Interviewer: The target is a Pseudomonas tail fiber assembly protein, or possibly one domain of it: MTLYYSYSVPGFCDDRYMAVLPDDAVEITDELRTLLIRGQSDEGKIIVKGPDGLPVLADPPPPTPEELKTRNMITQANLLADASSKMAPVLVSLQLGDATDEETLTAKAWQAYYRALKDVDLTVSSPVWPDLPTV

The starting minibinder is: SKKEIFNEIIKILSKPGELEEEKVEEVGKKIKETFDKKEFIDFASNLITAVKYQGIPLERLRNFFSRLGYPIDEKSFNYSNIVYVLEKQ

In silico complex, binder last:
Amino acid sequence: MTLYYSYSVPGFCDDRYMAVLPDDAVEITDELRTLLIRGQSDEGKIIVKGPDGLPVLADPPPPTPEELKTRNMITQANLLADASSKMAPVLVSLQLGDATDEETLTAKAWQAYYRALKDVDLTVSSPVWPDLPTV
Amino acid sequence: SKKEIFNEIIKILSKPGELEEEKVEEVGKKIKETFDKKEFIDFASNLITAVKYQGIPLERLRNFFSRLGYPIDEKSFNYSNIVYVLEKQ
Repeated sequence: MTLYYSYSVPGFCDDRYMAVLPDDAVEITDELRTLLIRGQSDEGKIIVKGPDGLPVLADPPPPTPEELKTRNMITQANLLADASSKMAPVLVSLQLGDATDEETLTAKAWQAYYRALKDVDLTVSSPVWPDLPTV
Repeated sequence: SKKEIFNEIIKILSKPGELEEEKVEEVGKKIKETFDKKEFIDFASNLITAVKYQGIPLERLRNFFSRLGYPIDEKSFNYSNIVYVLEKQ
């Protein structure tokens, strides 16, 4: 069995299964195949054509601000939901007239955190998330 | 044989419309009886390449793996993630 990499597909293949190999398939060793798969899956690398025609690992291009915003919106949404969950029991206690002063102060702290979350710049790779309220 | 299973899967994926549940289940049994973990990873790597090469939508292959018990996130569905998920099984 002979292992190949095709740049045009792109993909790994071998002659056990594929009767017709892509025209640009280049022979690779099992060691190289393993290194390439691990680099993609474990390190987030991409595969490019090397100077000798064999595949090599390279760093991916940096994400755009729009891609960063999309990722960070998921994190923001989760943090907003958590803050809302922390405030909800106190809101019920306030409506029922039995919230303690401590519960009220805690709810105010979570509301301030909620507002700060909404102001975070989501277009950067490492957003500055506000600190969780204490207690 | 392993190659016959491979060709059967390609045939299932090439047919337009919903994946035929009985055929997927039947092939799934053959896969479990035929391949160890390492052999299945090699087999799946060839499936990914063949599907791309023939112009079959990768979503159809994702659905096939999902029905076999390998649910892969639609947004994360790519060659490296499929191989990685299968290696962790």

Designer: All structures and binding effects here come from computation, not measurement.

Interviewer: Summarise the predicted binding consequence of the binder substitutions D42E and T49Q.

Designer: Greatly reduced binding. Both sit on helix 3, where D42 forms salt bridges with the target's R16 and R33, and T49 nestles against target V9, G11, F12, C13 and M18, hydrogen-bonding to F12's backbone. The mutant has no reliable docked arrangement. Longer side chains may fit poorly, but either could be responsible.

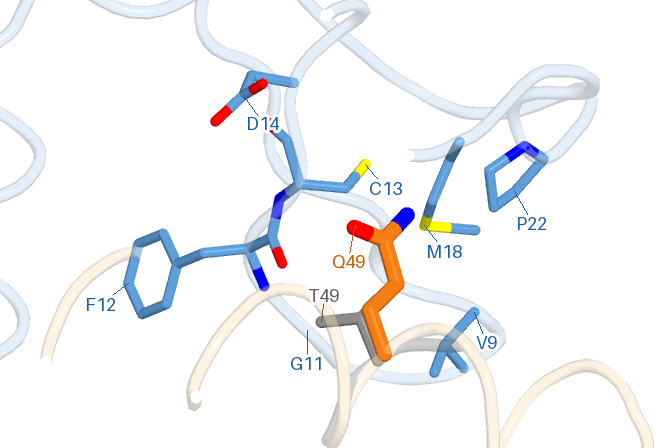
T49Q, overlaid on the earlier pose, near target V9, G11, F12, C13 and M18, with the old side chain gray, the new orange and target residues blue. Throughout, dashed lines are the polar contacts of just the one model drawn; the text follows the consensus of the predictions, so the two can differ.

Interviewer: True or false: compared with the incumbent, our best design so far, F6L, V83L and E87D change predicted binding very little.

Designer: True. On helix 1, leucine keeps phenylalanine's contact with the target's Y17. On helix 5, L83 loses touch with target I37, and the shorter D87 drops the salt bridge to target R38. Those contacts seem dispensable, although new ones from the binder's K3 may compensate.

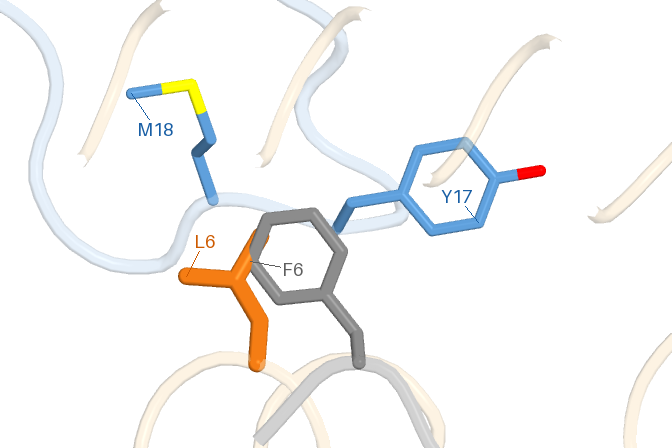
F6L beside target Y17 and M18.

Interviewer: Do A50L and K52R do anything to binding?

Designer: Not really, the prediction is neutral. Both helix 3 positions keep their hydrophobic partners, 50 the target's M18 and 52 its V9. Arginine loses lysine's hydrogen bond to the target's P10 backbone, apparently at little cost.

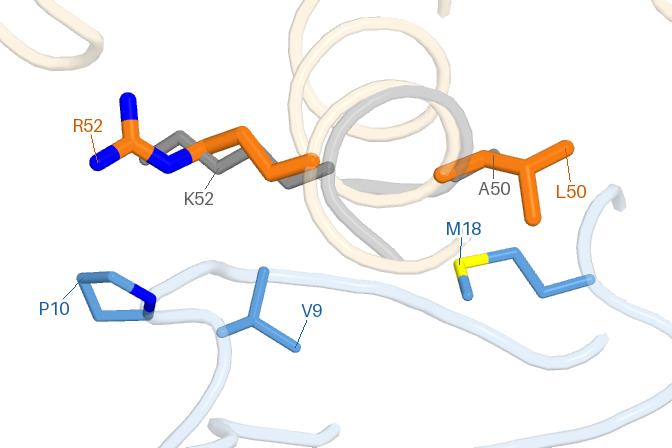
K52R and A50L with target V9, P10 and M18.

Interviewer: Sum up the expected effect of N46E with Y53K.

Designer: Much weaker binding, with no trustworthy pose. The binder's N46 hydrogen-bonds to target D14, and its Y53 covers target V9, M18, V20 and P22. An acid facing an acid and a charge on a hydrophobic patch are both plausible causes.

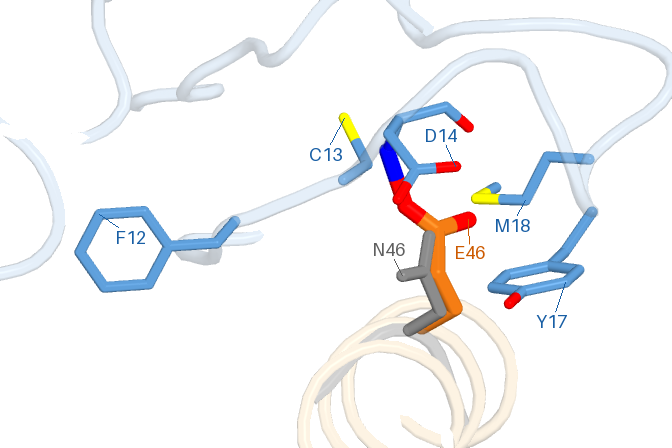
N46E among target C13, D14 and Y17.

Interviewer: True or false: F35Y, K52R and V83F leave modelled binding much the same.

Designer: False; it deteriorates. Y35, in a loop, leans more firmly on the target's Y17, R52 retains lysine's contacts, and F83 reaches target R33 as well as I37. The binder's Y53 slips off target M18, but that also happened in a neutral mutant, so the contacts don't explain the decline.

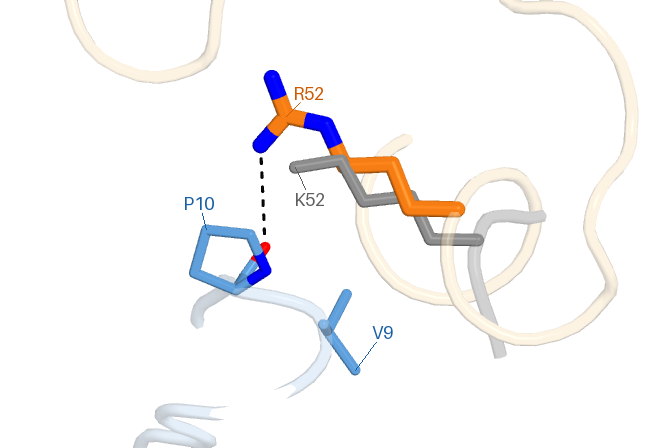
K52R next to target V9 and P10.

Interviewer: Does Y79Q affect predicted binding at all?

Designer: Yes, it strengthens it. This loop tyrosine simply rests against the target's F12. Glutamine touches target G11 too and hydrogen-bonds to F12's backbone. An amide suits the exposed edge of a strand, which may explain the gain. This mutant becomes the incumbent.

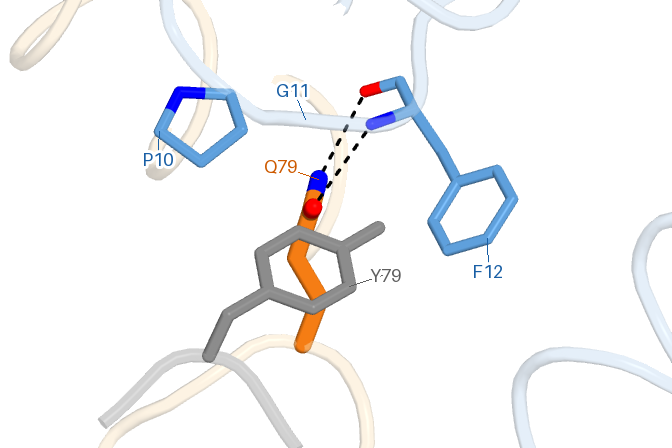
Y79Q alongside target P10, G11 and F12.

Interviewer: Summarise what F35L and Y84F are predicted to do.

Designer: Binding is essentially unaltered. Position 35 only grazes the target's Y17 either way. On helix 5, removing the hydroxyl costs a hydrogen bond to the target's D42, but the ring still meets target S41 and adds R38. That bond appears expendable.

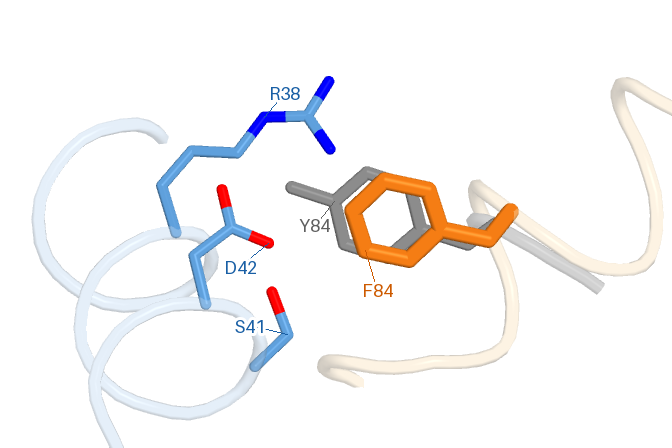
Y84F with target R38, S41 and D42.

Interviewer: True or false: K52I with Q79I hardly shifts computed binding.

Designer: True. Isoleucine side chains cannot hydrogen-bond, so the links to the target's P10 and F12 backbones vanish. I52 still touches target V9, while I79 merely brushes F12. Gains elsewhere, including the binder's E87 pairing with target R38, may compensate, but Q79's bond is evidently not essential.

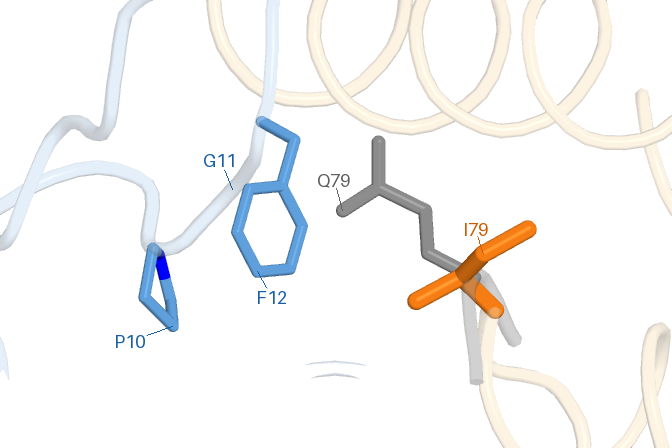
Q79I near target P10, G11 and F12.

Interviewer: Do D42H and A50V make any difference?

Designer: Yes, they weaken predicted binding sharply. Histidine gives up the salt bridge to the target's R16 and scarcely reaches it or R33. V50 keeps the contact with target M18. Since leucine was tolerated at 50, the lost negative charge is the likelier cause.

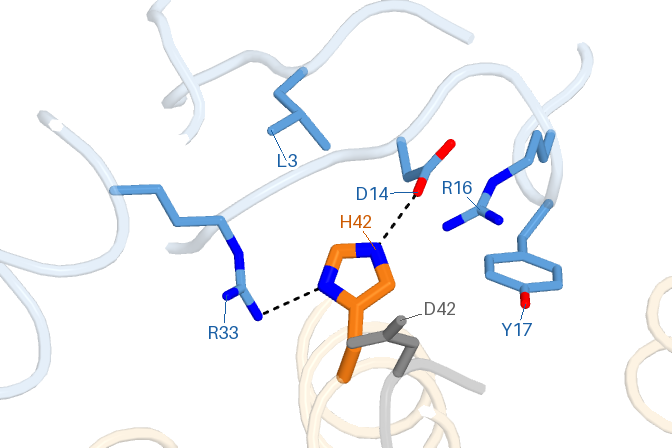
D42H facing target R16 and R33.

Interviewer: What is the modelled consequence of K3R with K52N?

Designer: Enhanced binding. On helix 1, K3 only skims the target, whereas arginine hydrogen-bonds to the backbone of target D15 and R16 and lies against Y17 and A19. Its guanidinium group suits backbone carbonyls. N52 loses the bond to target P10 and most contact with V9, so R3 probably drives the gain, though it isn't tested alone. Both substitutions enter the incumbent.

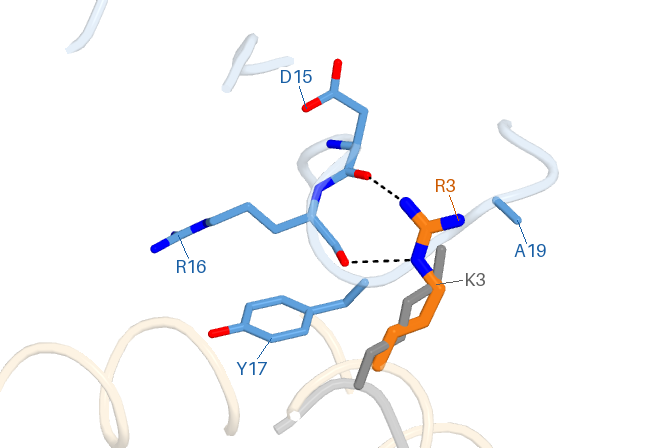
K3R against target D15, R16, Y17 and A19.

Interviewer: True or false: K2R, R3M and D42T change predicted binding very little.

Designer: False; it deteriorates severely, and no dependable pose emerges. The binder's K2 has only glancing contact with target Y17. But methionine cannot make R3's hydrogen bonds, and threonine lacks the charge to pair with the target's R16 and R33. Either loss could matter.

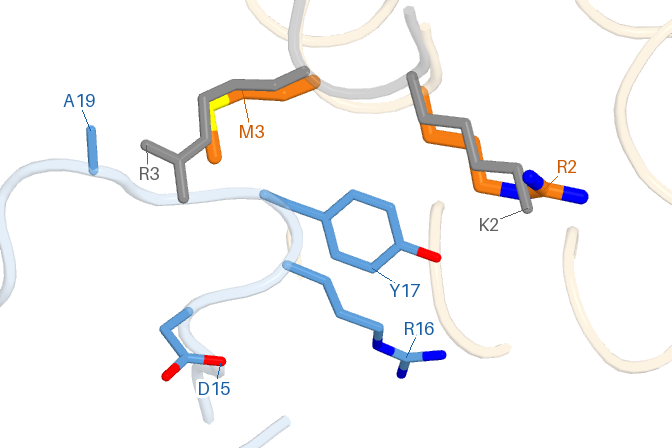
R3M and K2R near target D15, R16, Y17 and A19.

Interviewer: Do Y84K and V85L do anything to binding?

Designer: Yes, they are predicted to weaken it. K84 stays against the target's S41 and gains a salt bridge with the target's D42, while position 85 makes no lasting contact either way. However, the binder's Q79 loses target F12, and its N81 loses a hydrogen bond to S41. Perhaps the substitutions unsettle that neighbouring stretch.

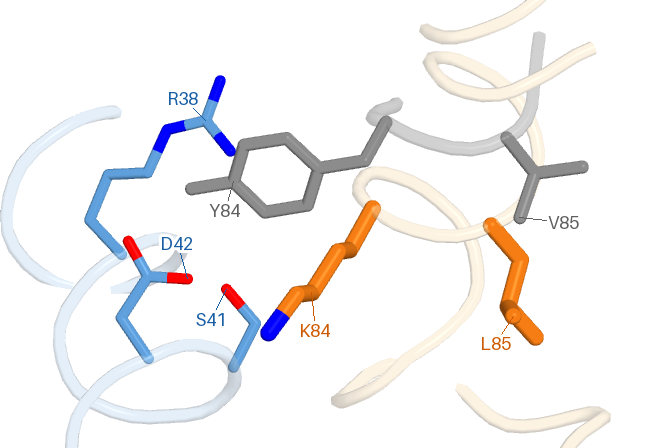
Y84K and V85L with target R38, S41 and D42.

Interviewer: Summarise the computed effect of K2D with E39D.

Designer: Little change in binding. D2 settles against the target's Y17, and D39, on helix 3, forms a salt bridge with target R16. Meanwhile the binder's N46 loses a hydrogen bond to target D14, and other helix 3 contacts shift, possibly cancelling any benefit.

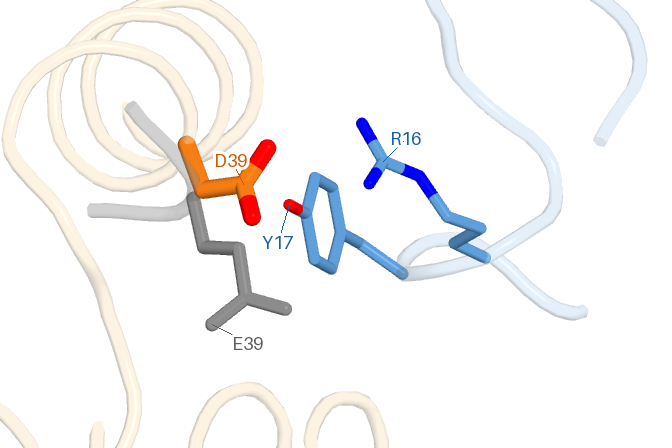
E39D beside target R16 and Y17.

Interviewer: True or false: R3M, F43V and Q79E barely alter expected binding.

Designer: False; it falls steeply. M3 still touches the target's Y17 and A19 but loses the backbone hydrogen bonds. The smaller V43, on helix 3, still meets Y17, and E79 keeps glutamine's contacts. R3M now features in two large declines, which casts suspicion on it without isolating it.

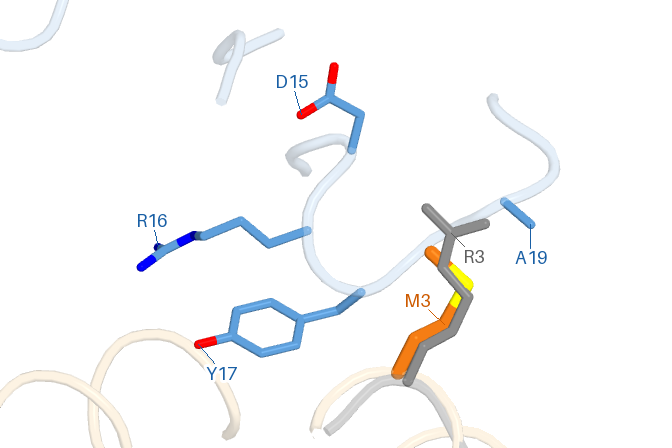
R3M with target D15, R16, Y17 and A19.

Interviewer: Do Y53F, V83H and Y84M affect binding?

Designer: Yes, they strengthen it in the prediction. F53 adds the target's V20 to V9, L21 and P22, a nonpolar patch that should suit a ring without a hydroxyl. H83 engages target F12 and I37, where valine hardly reached I37. M84 largely withdraws from target S41. The credit can't be divided, and all three join the incumbent.

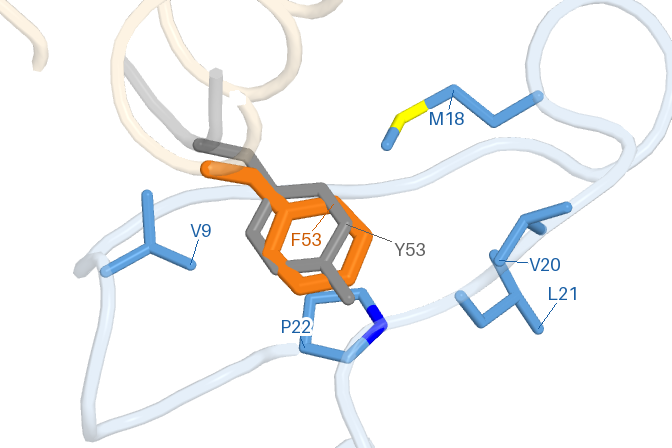
Y53F among target V9, V20, L21 and P22.

Interviewer: Sum up the predicted consequence of T49Y with S80Q.

Designer: Reduced binding. Y49 keeps threonine's neighbours and adds the target's C13, but loses the hydrogen bond to target F12's backbone. In the loop, Q80 touches target Q40 without serine's hydrogen bond. Small hydroxyl side chains may fit these spots better, though either substitution could be the cause.

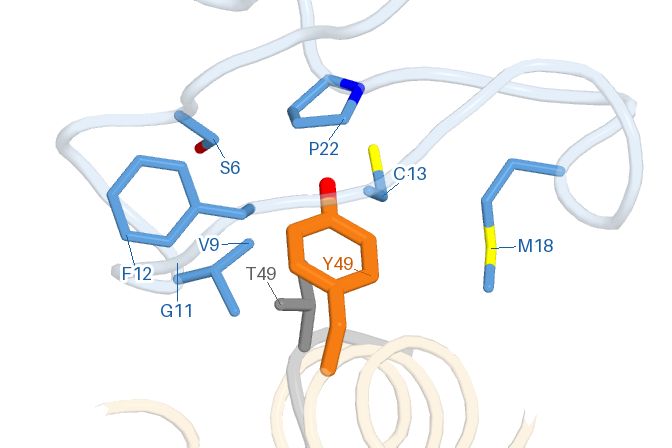
T49Y against target V9, G11, F12, C13 and M18.

Interviewer: Which design comes out best overall?

Designer: The one carrying K3R, K52N, Y53F, Y79Q, V83H and Y84M, predicted to bind far better than the start, with a confidently modelled interface: SKREIFNEIIKILSKPGELEEEKVEEVGKKIKETFDKKEFIDFASNLITAVNFQGIPLERLRNFFSRLGYPIDEKSFNQSNIHMVLEKQ

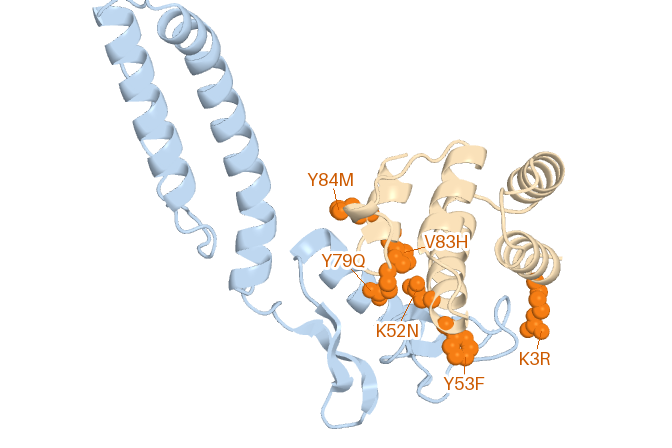
The final complex, with the target pale blue, the binder pale orange and side chains that differ from the start as orange spheres.

Interviewer: What does this target want from a binder?

Designer: The predictions favor an interface built around helix 3: aspartate at 42 facing the target's R16 and R33, asparagine at 46 bonding to its D14 backbone, threonine at 49 bonding to its F12 backbone, and phenylalanine at 53 over its V9, V20, L21 and P22. They also favor arginine at 3 for the target's D15 and R16 backbone, with the binder's F6, F35 and F43 gathered around target Y17.

At the other flank, S80 bonds to target Q40, and H83 meets target F12 and I37. Glutamine beats tyrosine at 79, although its hydrogen bond doesn't persist in the final model. Positions 2, 50, 52 and 87 look tolerant.

The predictions discourage replacing R3 or D42, enlarging T49, or putting charges at 46 and 53, though those warnings all come from combined substitutions. An extra salt bridge is no guarantee of better predicted binding.